Mutating a minibinder against a DUF4406 domain-containing protein

Target, a DUF4406 domain-containing protein or one domain of it: MNKKIYISGAIAHYDMDERKAAFKAAEERLKAKGYHPINPFNNGLPQPGDWRKHMKVDIGLLLQCDYIYMLKDWWVSKGAKLELDVATSCGIQPVFEEEERKTCCICGKEIEGMGNNPYPVRTEGRCCRYCNYTVVLPERIRLSKQDRYEQGKTDD

Starting binder, 94 residues: MSLIEKILDVAQEILKYVANGEIDKAKKLAKKFYDKYTKKMSKKSLKELIKKELYETYREHAKKKGVNRSEEQIDDAAEEMADDIMFLLLLGNQ

Backbone model:
Amino acid sequence: MNKKIYISGAIAHYDMDERKAAFKAAEERLKAKGYHPINPFNNGLPQPGDWRKHMKVDIGLLLQCDYIYMLKDWWVSKGAKLELDVATSCGIQPVFEEEERKTCCICGKEIEGMGNNPYPVRTEGRCCRYCNYTVVLPERIRLSKQDRYEQGKTDD
Amino acid sequence: MSLIEKILDVAQEILKYVANGEIDKAKKLAKKFYDKYTKKMSKKSLKELIKKELYETYREHAKKKGVNRSEEQIDDAAEEMADDIMFLLLLGNQ
Repeated sequence: MNKKIYISGAIAHYDMDERKAAFKAAEERLKAKGYHPINPFNNGLPQPGDWRKHMKVDIGLLLQCDYIYMLKDWWVSKGAKLELDVATSCGIQPVFEEEERKTCCICGKEIEGMGNNPYPVRTEGRCCRYCNYTVVLPERIRLSKQDRYEQGKTDD
Repeated sequence: MSLIEKILDVAQEILKYVANGEIDKAKKLAKKFYDKYTKKMSKKSLKELIKKELYETYREHAKKKGVNRSEEQIDDAAEEMADDIMFLLLLGNQ
């Protein structure tokens, strides 16, 4: 009987096909190490789909496992962070994928720590704190204001 | 203007001061705005209000652009921006 291990990580920050491939690669590595991996992309729900439905099903799968495997970049995902909290509260043992050194996808400088979400300026990678505040956040504010203007609605 | 629209406007102005290296002005503006408009709300309630409004904006933006984004991706982006805006609003009260 192979030890069951739930694969947890960021799905939401990247291209869906790239994320499916990353989870599949992790699944194959864990099989090679003698685990029985549980891949949430195989949970039977539509993708994209209702986040609440996905979380309920996925937490159910996690609770059947002996281990949780935290993919690198897990810390950027609300879902993965929640899954880790559930796992540790329920005695499910975490195993962490080794992280590579990160560089900013906007300016190219080395990132200290986990980095920041560059969406919508970039669809992949992480950005440094400087680019977050000088590039990403201003663009996010601009889009939010533009969207509200284009809807033509006021509460007046 | 709605409260979220006021928040987005002041955040933009705070960022302009920060970009110009005028940190004391950024802090003063943040404190004035927070004390006038938002101090009666808990920090948690204020963040949730901001996040809710941003979630809808990002969801609609992804649909318009045909970008393949899950609900989790949109939620994470909205939460991250809400955290950043909260940071800016509290610059003068740290």

The site centres on a helical stretch of the target from Asn132 to Gln151, with loop residues including Asn116, Asn117 and Tyr119. The binder meets it mainly through helices 1, 3 and 4. All structures and effects on binding described here are computed predictions, not laboratory measurements. Each mutant is built on and compared with the reference, the best design so far.

1. Binder Glu80, in helix 4, forms a salt bridge with target Arg140 and rests against Asn117, hydrogen bonding to its backbone. What does Glu80 to Met do? Prediction: The mutation is expected to reduce affinity. No reliable bound structure emerges, probably because methionine can replace neither the charge pair nor the hydrogen bond.

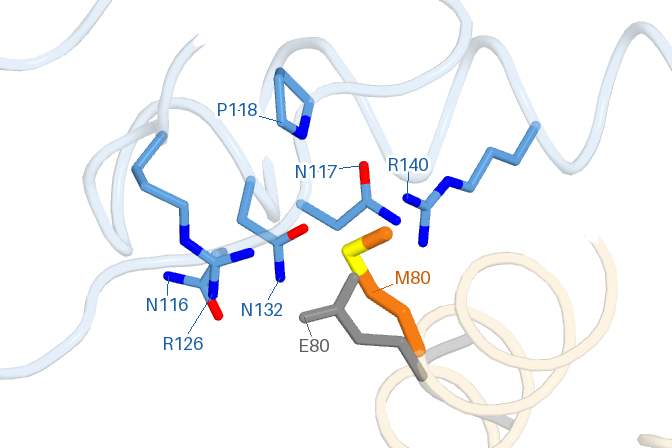
Glu80 to Met, overlaid on the reference pose near target Asn117 and Arg140, with the old side chain gray, the new one orange and target residues blue. Only one of the repeated predictions is pictured each time, with dashes for its possible hydrogen bonds; only those that persist from model to model count as bonds in the text.

2. Binder Ala19, in helix 1, has no consistent contact with the target. How does Ala19 to Asn fare? Prediction: It is predicted to stabilize the complex and becomes the reference. Asn19 hydrogen bonds to the backbone of target Tyr133 and lies against Thr134, suggesting that the longer polar side chain extends the interface. Among other shifts, binder Asp76 gains a hydrogen bond to target Asn117, while binder Asp84 loses one to Tyr133.

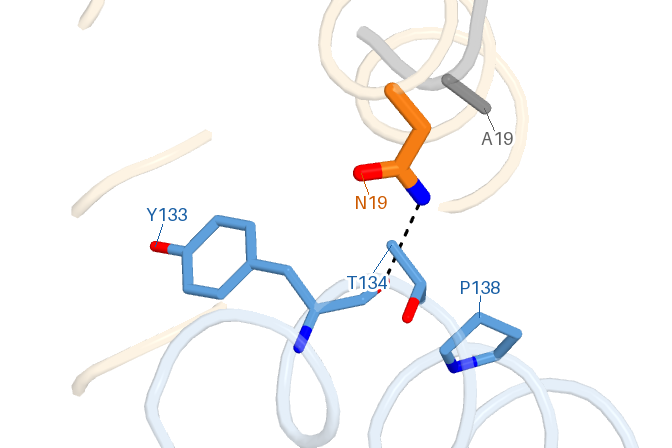
Ala19 to Asn, with target Tyr133, Thr134 and Pro138.

3. Binder Leu8, in helix 1, sits against target Ser144 and Lys145. What follows from Leu8 to Glu? Prediction: This mutation is predicted to be damaging. The binder's placement becomes uncertain, plausibly because a carboxylate is costly to shield from water where leucine fits.

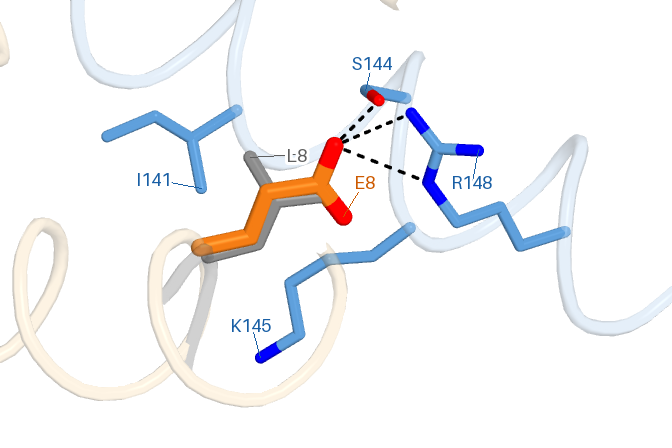
Leu8 to Glu, with target Ile141, Ser144, Lys145 and Arg148.

4. In the reference, binder Glu80 touches and hydrogen bonds to target Asn116 and Asn117, and pairs with Arg140. What about Glu80 to Tyr? Prediction: Tyrosine is predicted to destabilize the complex. As with methionine, no dependable pose results, which suggests that this polar site needs the carboxylate.

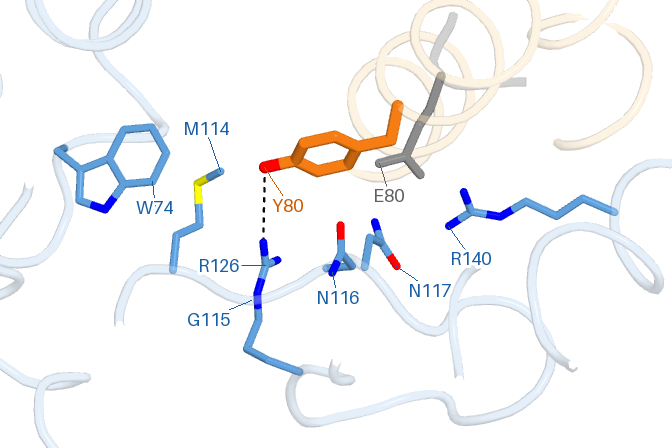
Glu80 to Tyr, with target Asn116, Asn117, Arg126 and Arg140.

5. Binder Met81, in helix 4, nestles against target Leu137, Arg140 and Ile141. How does Met81 to Asp compare? Prediction: It is expected to reduce affinity. The binding mode is unresolved; despite the nearby arginine, a charge probably sits poorly beside two hydrophobic residues.

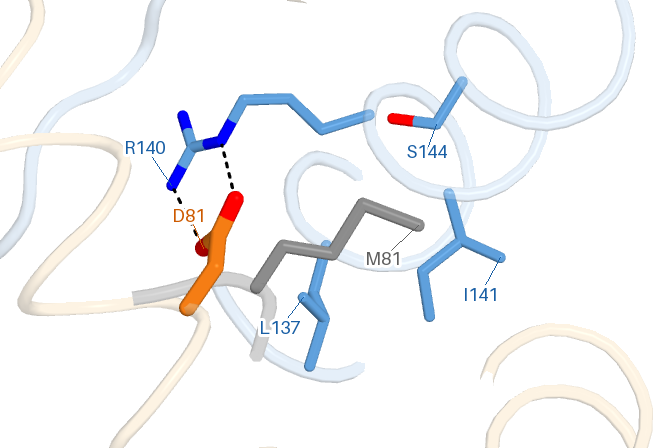
Met81 to Asp, with target Leu137, Arg140 and Ile141.

6. Binder Asp84, in helix 4, hydrogen bonds to target Asn132 and touches Leu137. What is the effect of Asp84 to Asn? Prediction: The exchange is predicted to be damaging, and the binder cannot be placed reliably. Since the two side chains are similar in size, the charge or the second hydrogen bond acceptor probably matters.

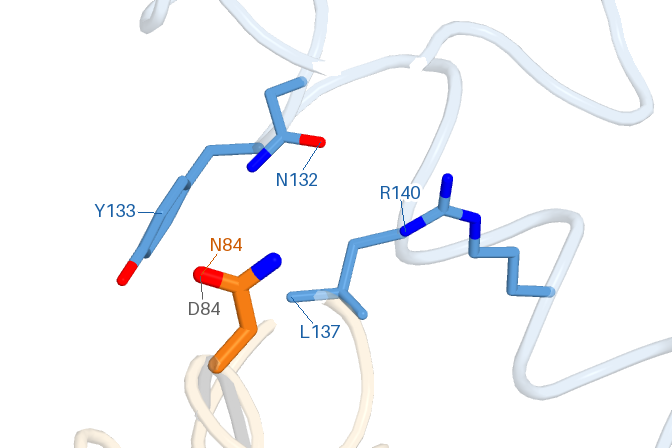
Asp84 to Asn, overlaid on the reference pose near target Asn132, Tyr133 and Leu137.

7. Binder Ala77, in helix 4, only grazes target Asn117 and Arg140. What does Ala77 to Ser bring? Prediction: Serine is predicted to be tolerated, without clear gain, and is not kept. It hydrogen bonds to target Asn117, but binder Asp76 loses its bond to that residue, so the changes may cancel.

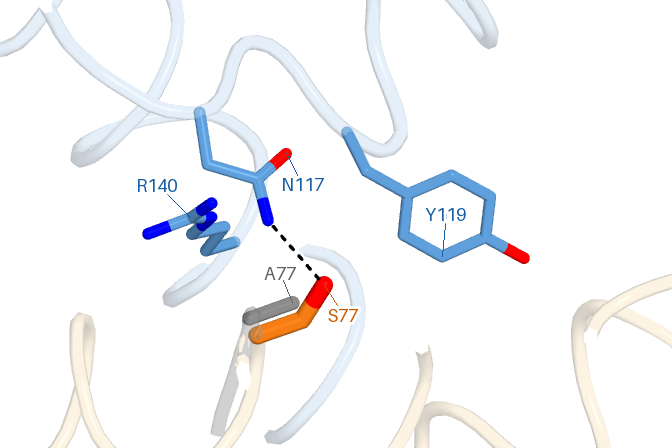
Ala77 to Ser, with target Asn117, Tyr119 and Arg140.

8. Binder Glu5, in helix 1, lies along target Arg148 and forms a salt bridge with it. How does Glu5 to Trp fare? Prediction: Expected affinity is about the same, and the reference stands. The ring contacts target Lys145, Arg148 and Tyr149, perhaps compensating for the lost salt bridge.

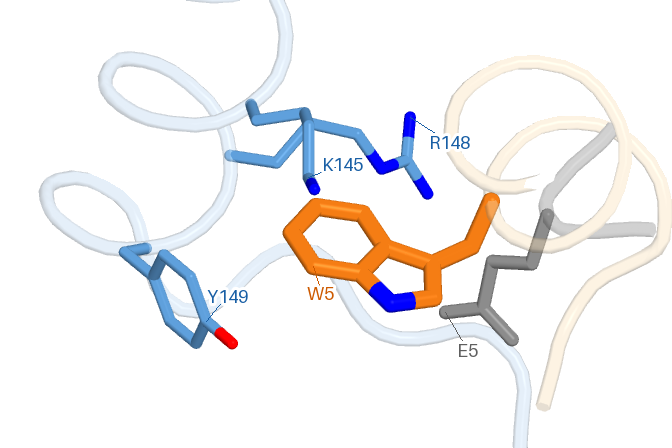
Glu5 to Trp, with target Lys145, Arg148 and Tyr149.

9. Binder Leu8 offers target Ser144 and Lys145 a nonpolar surface. What happens with Leu8 to Lys? Prediction: Lysine is predicted to destabilize the complex, leaving no well-defined pose. With both charges disfavored, the position appears to need hydrophobic packing.

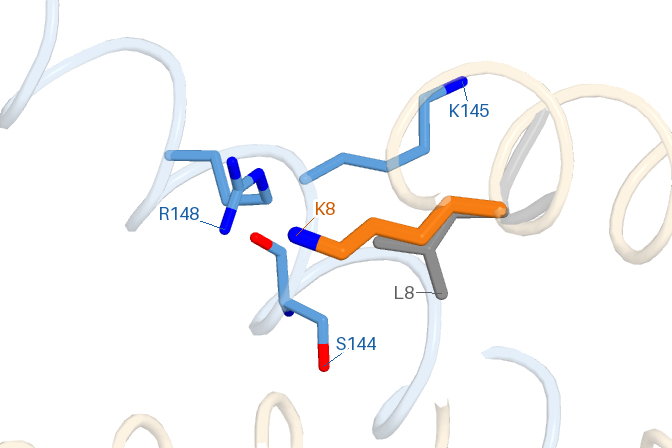
Leu8 to Lys, overlaid on the reference pose near target Ser144, Lys145 and Arg148.

10. Binder Met81 contacts target Leu137, Arg140 and Ile141. What does Met81 to Gln do? Prediction: Glutamine is expected to reduce affinity. No trustworthy arrangement emerges. Although similar to methionine in length, it may push a polar amide against the hydrophobic residues.

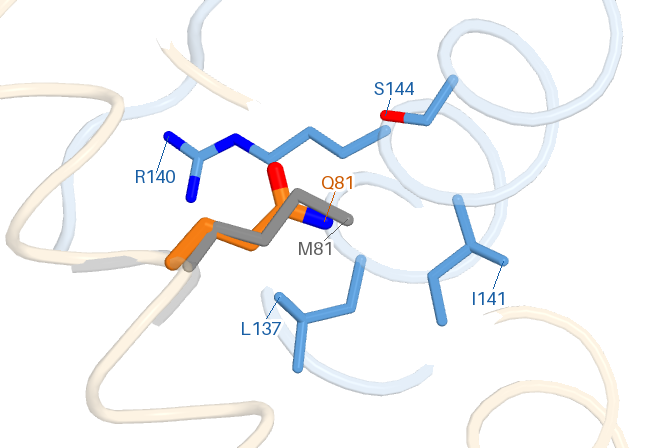
Met81 to Gln, with target Leu137, Arg140 and Ile141.

11. Binder Asp9, in helix 1, forms a salt bridge with target Lys145. How does Asp9 to Tyr compare? Prediction: The mutation is predicted to be severely damaging, and the binder has no settled position. Loss of the charge pair is a likely cause, though the ring's bulk may contribute.

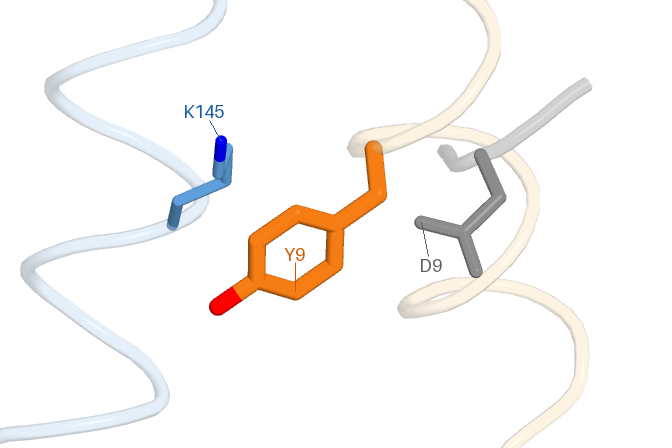
Asp9 to Tyr, with target Lys145.

12. Binder Glu5 pairs with target Arg148. What follows from Glu5 to Tyr? Prediction: It is predicted to be tolerated, with little change, and is not adopted. Tyr5 leans on target Lys145 and Arg148, while binder Ser2 loses its hydrogen bond to Arg148. Aromatic packing again seems to offset lost polar contacts.

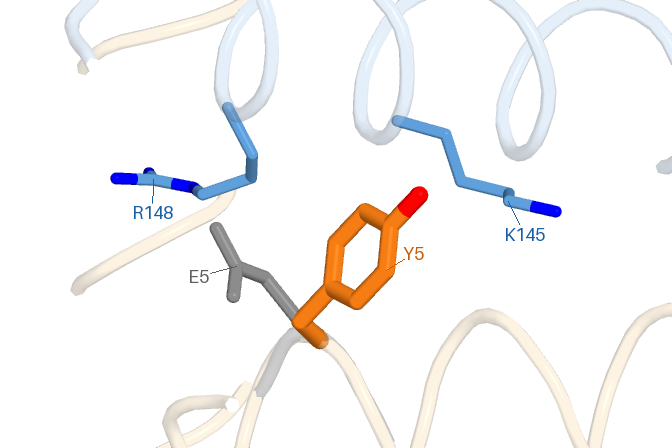
Glu5 to Tyr, with the reference overlaid on the new pose near target Lys145 and Arg148.

13. Binder Glu5 meets target Arg148 through both packing and charge. What about Glu5 to Asp? Prediction: Aspartate is expected to enhance affinity and joins Asn19 in the reference. The salt bridge persists, but some contacts disappear elsewhere, so the contacts do not explain the gain. A shorter acid may give up less freedom on pairing.

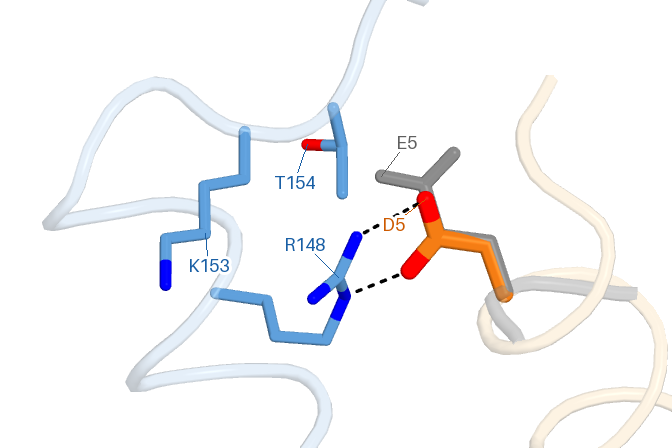
Glu5 to Asp, with the earlier binder overlaid on the new pose near target Arg148, Lys153 and Thr154.

14. Binder Met81 still lies against target Leu137, Arg140 and Ile141. What is the effect of Met81 to Thr? Prediction: Threonine is predicted to be advantageous and is carried forward. It touches and hydrogen bonds to target Arg140, giving up the other hydrophobic contacts. Uncharged unlike aspartate, and shorter than glutamine, it may make this bond without burying much polarity.

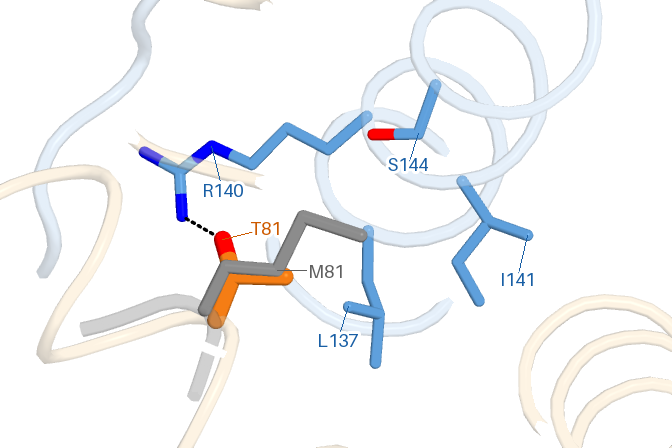
Met81 to Thr, with target Leu137, Arg140 and Ile141.

15. Binder Glu60, in helix 3, makes no lasting target contact. How does Glu60 to Asn fare? Prediction: Modelled affinity is essentially unchanged, so Glu60 stays. Asn60 hydrogen bonds to target Asp147, but a bond at the interface edge may merely replace one to water.

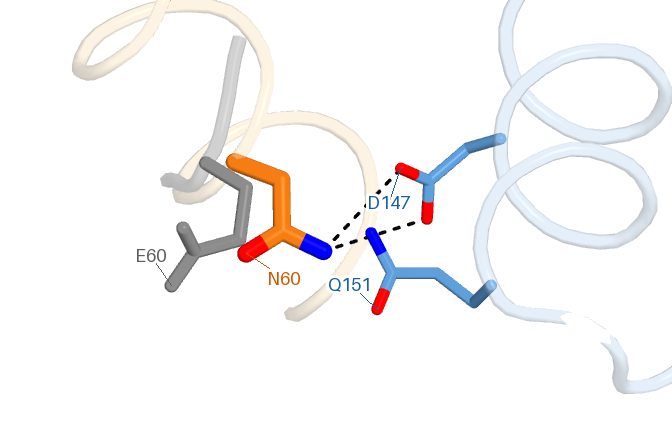
Glu60 to Asn, with target Asp147 and Gln151.

16. Binder Leu54, in helix 3, just brushes target Ser144. What does Leu54 to Ala do? Prediction: It is predicted to stabilize the complex and becomes the reference. Ala54 itself remains marginal to the interface, but binder Thr57 gains a hydrogen bond to target Ser144, and binder Tyr58 and Glu80 settle against target Tyr119 and Asn117, respectively. Some packing is lost elsewhere, yet the smaller side chain may let helix 3 seat better.

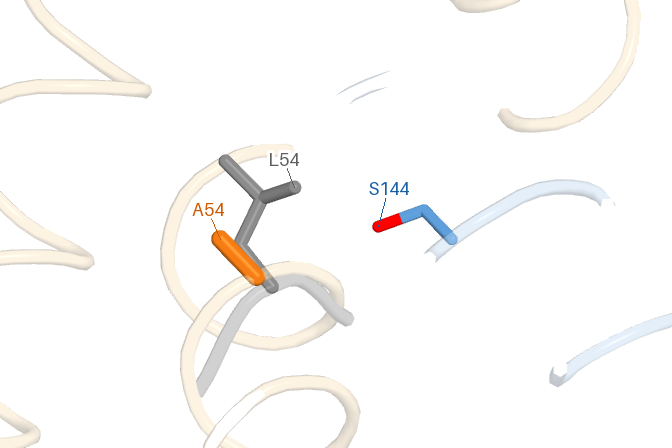
Leu54 to Ala, with target Ser144.

The best design combines Glu5 to Asp, Ala19 to Asn, Leu54 to Ala and Met81 to Thr, which together are expected to enhance affinity greatly over the start.

Its sequence: MSLIDKILDVAQEILKYVNNGEIDKAKKLAKKFYDKYTKKMSKKSLKELIKKEAYETYREHAKKKGVNRSEEQIDDAAEETADDIMFLLLLGNQ

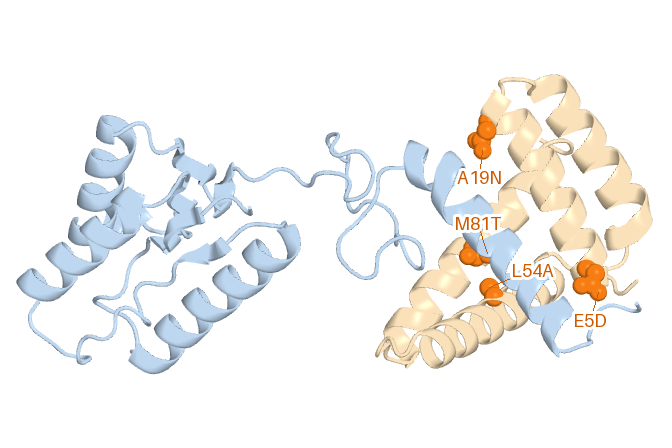
The final complex, with the target pale blue, the binder pale orange and side chains that differ from the start as orange spheres.

Against this target, the predictions favor acidic binder residues facing the basic side chains: Asp5 for target Arg148, Asp9 for Lys145 and Glu80 for Arg140. Binder position 5 also accepts aromatic rings, without gain. Between the charge pairs they favor hydrophobic Leu8 against target Ile141, Ser144 and Lys145. Binder Leu15, Thr57, Tyr58 and His61 add modelled packing, though no mutant tests them.

They also favor short hydrogen bonding side chains on the binder, with Asn19 at the backbone of target Tyr133, Thr81 at Arg140 and Asp84 at Asn132, along with a small residue at position 54. They disfavor a charge at binder position 8, tyrosine at 9, loss of the acid at 80 or 84, and aspartate or glutamine at 81. An added hydrogen bond, as at 60 or 77, does not by itself raise predicted affinity.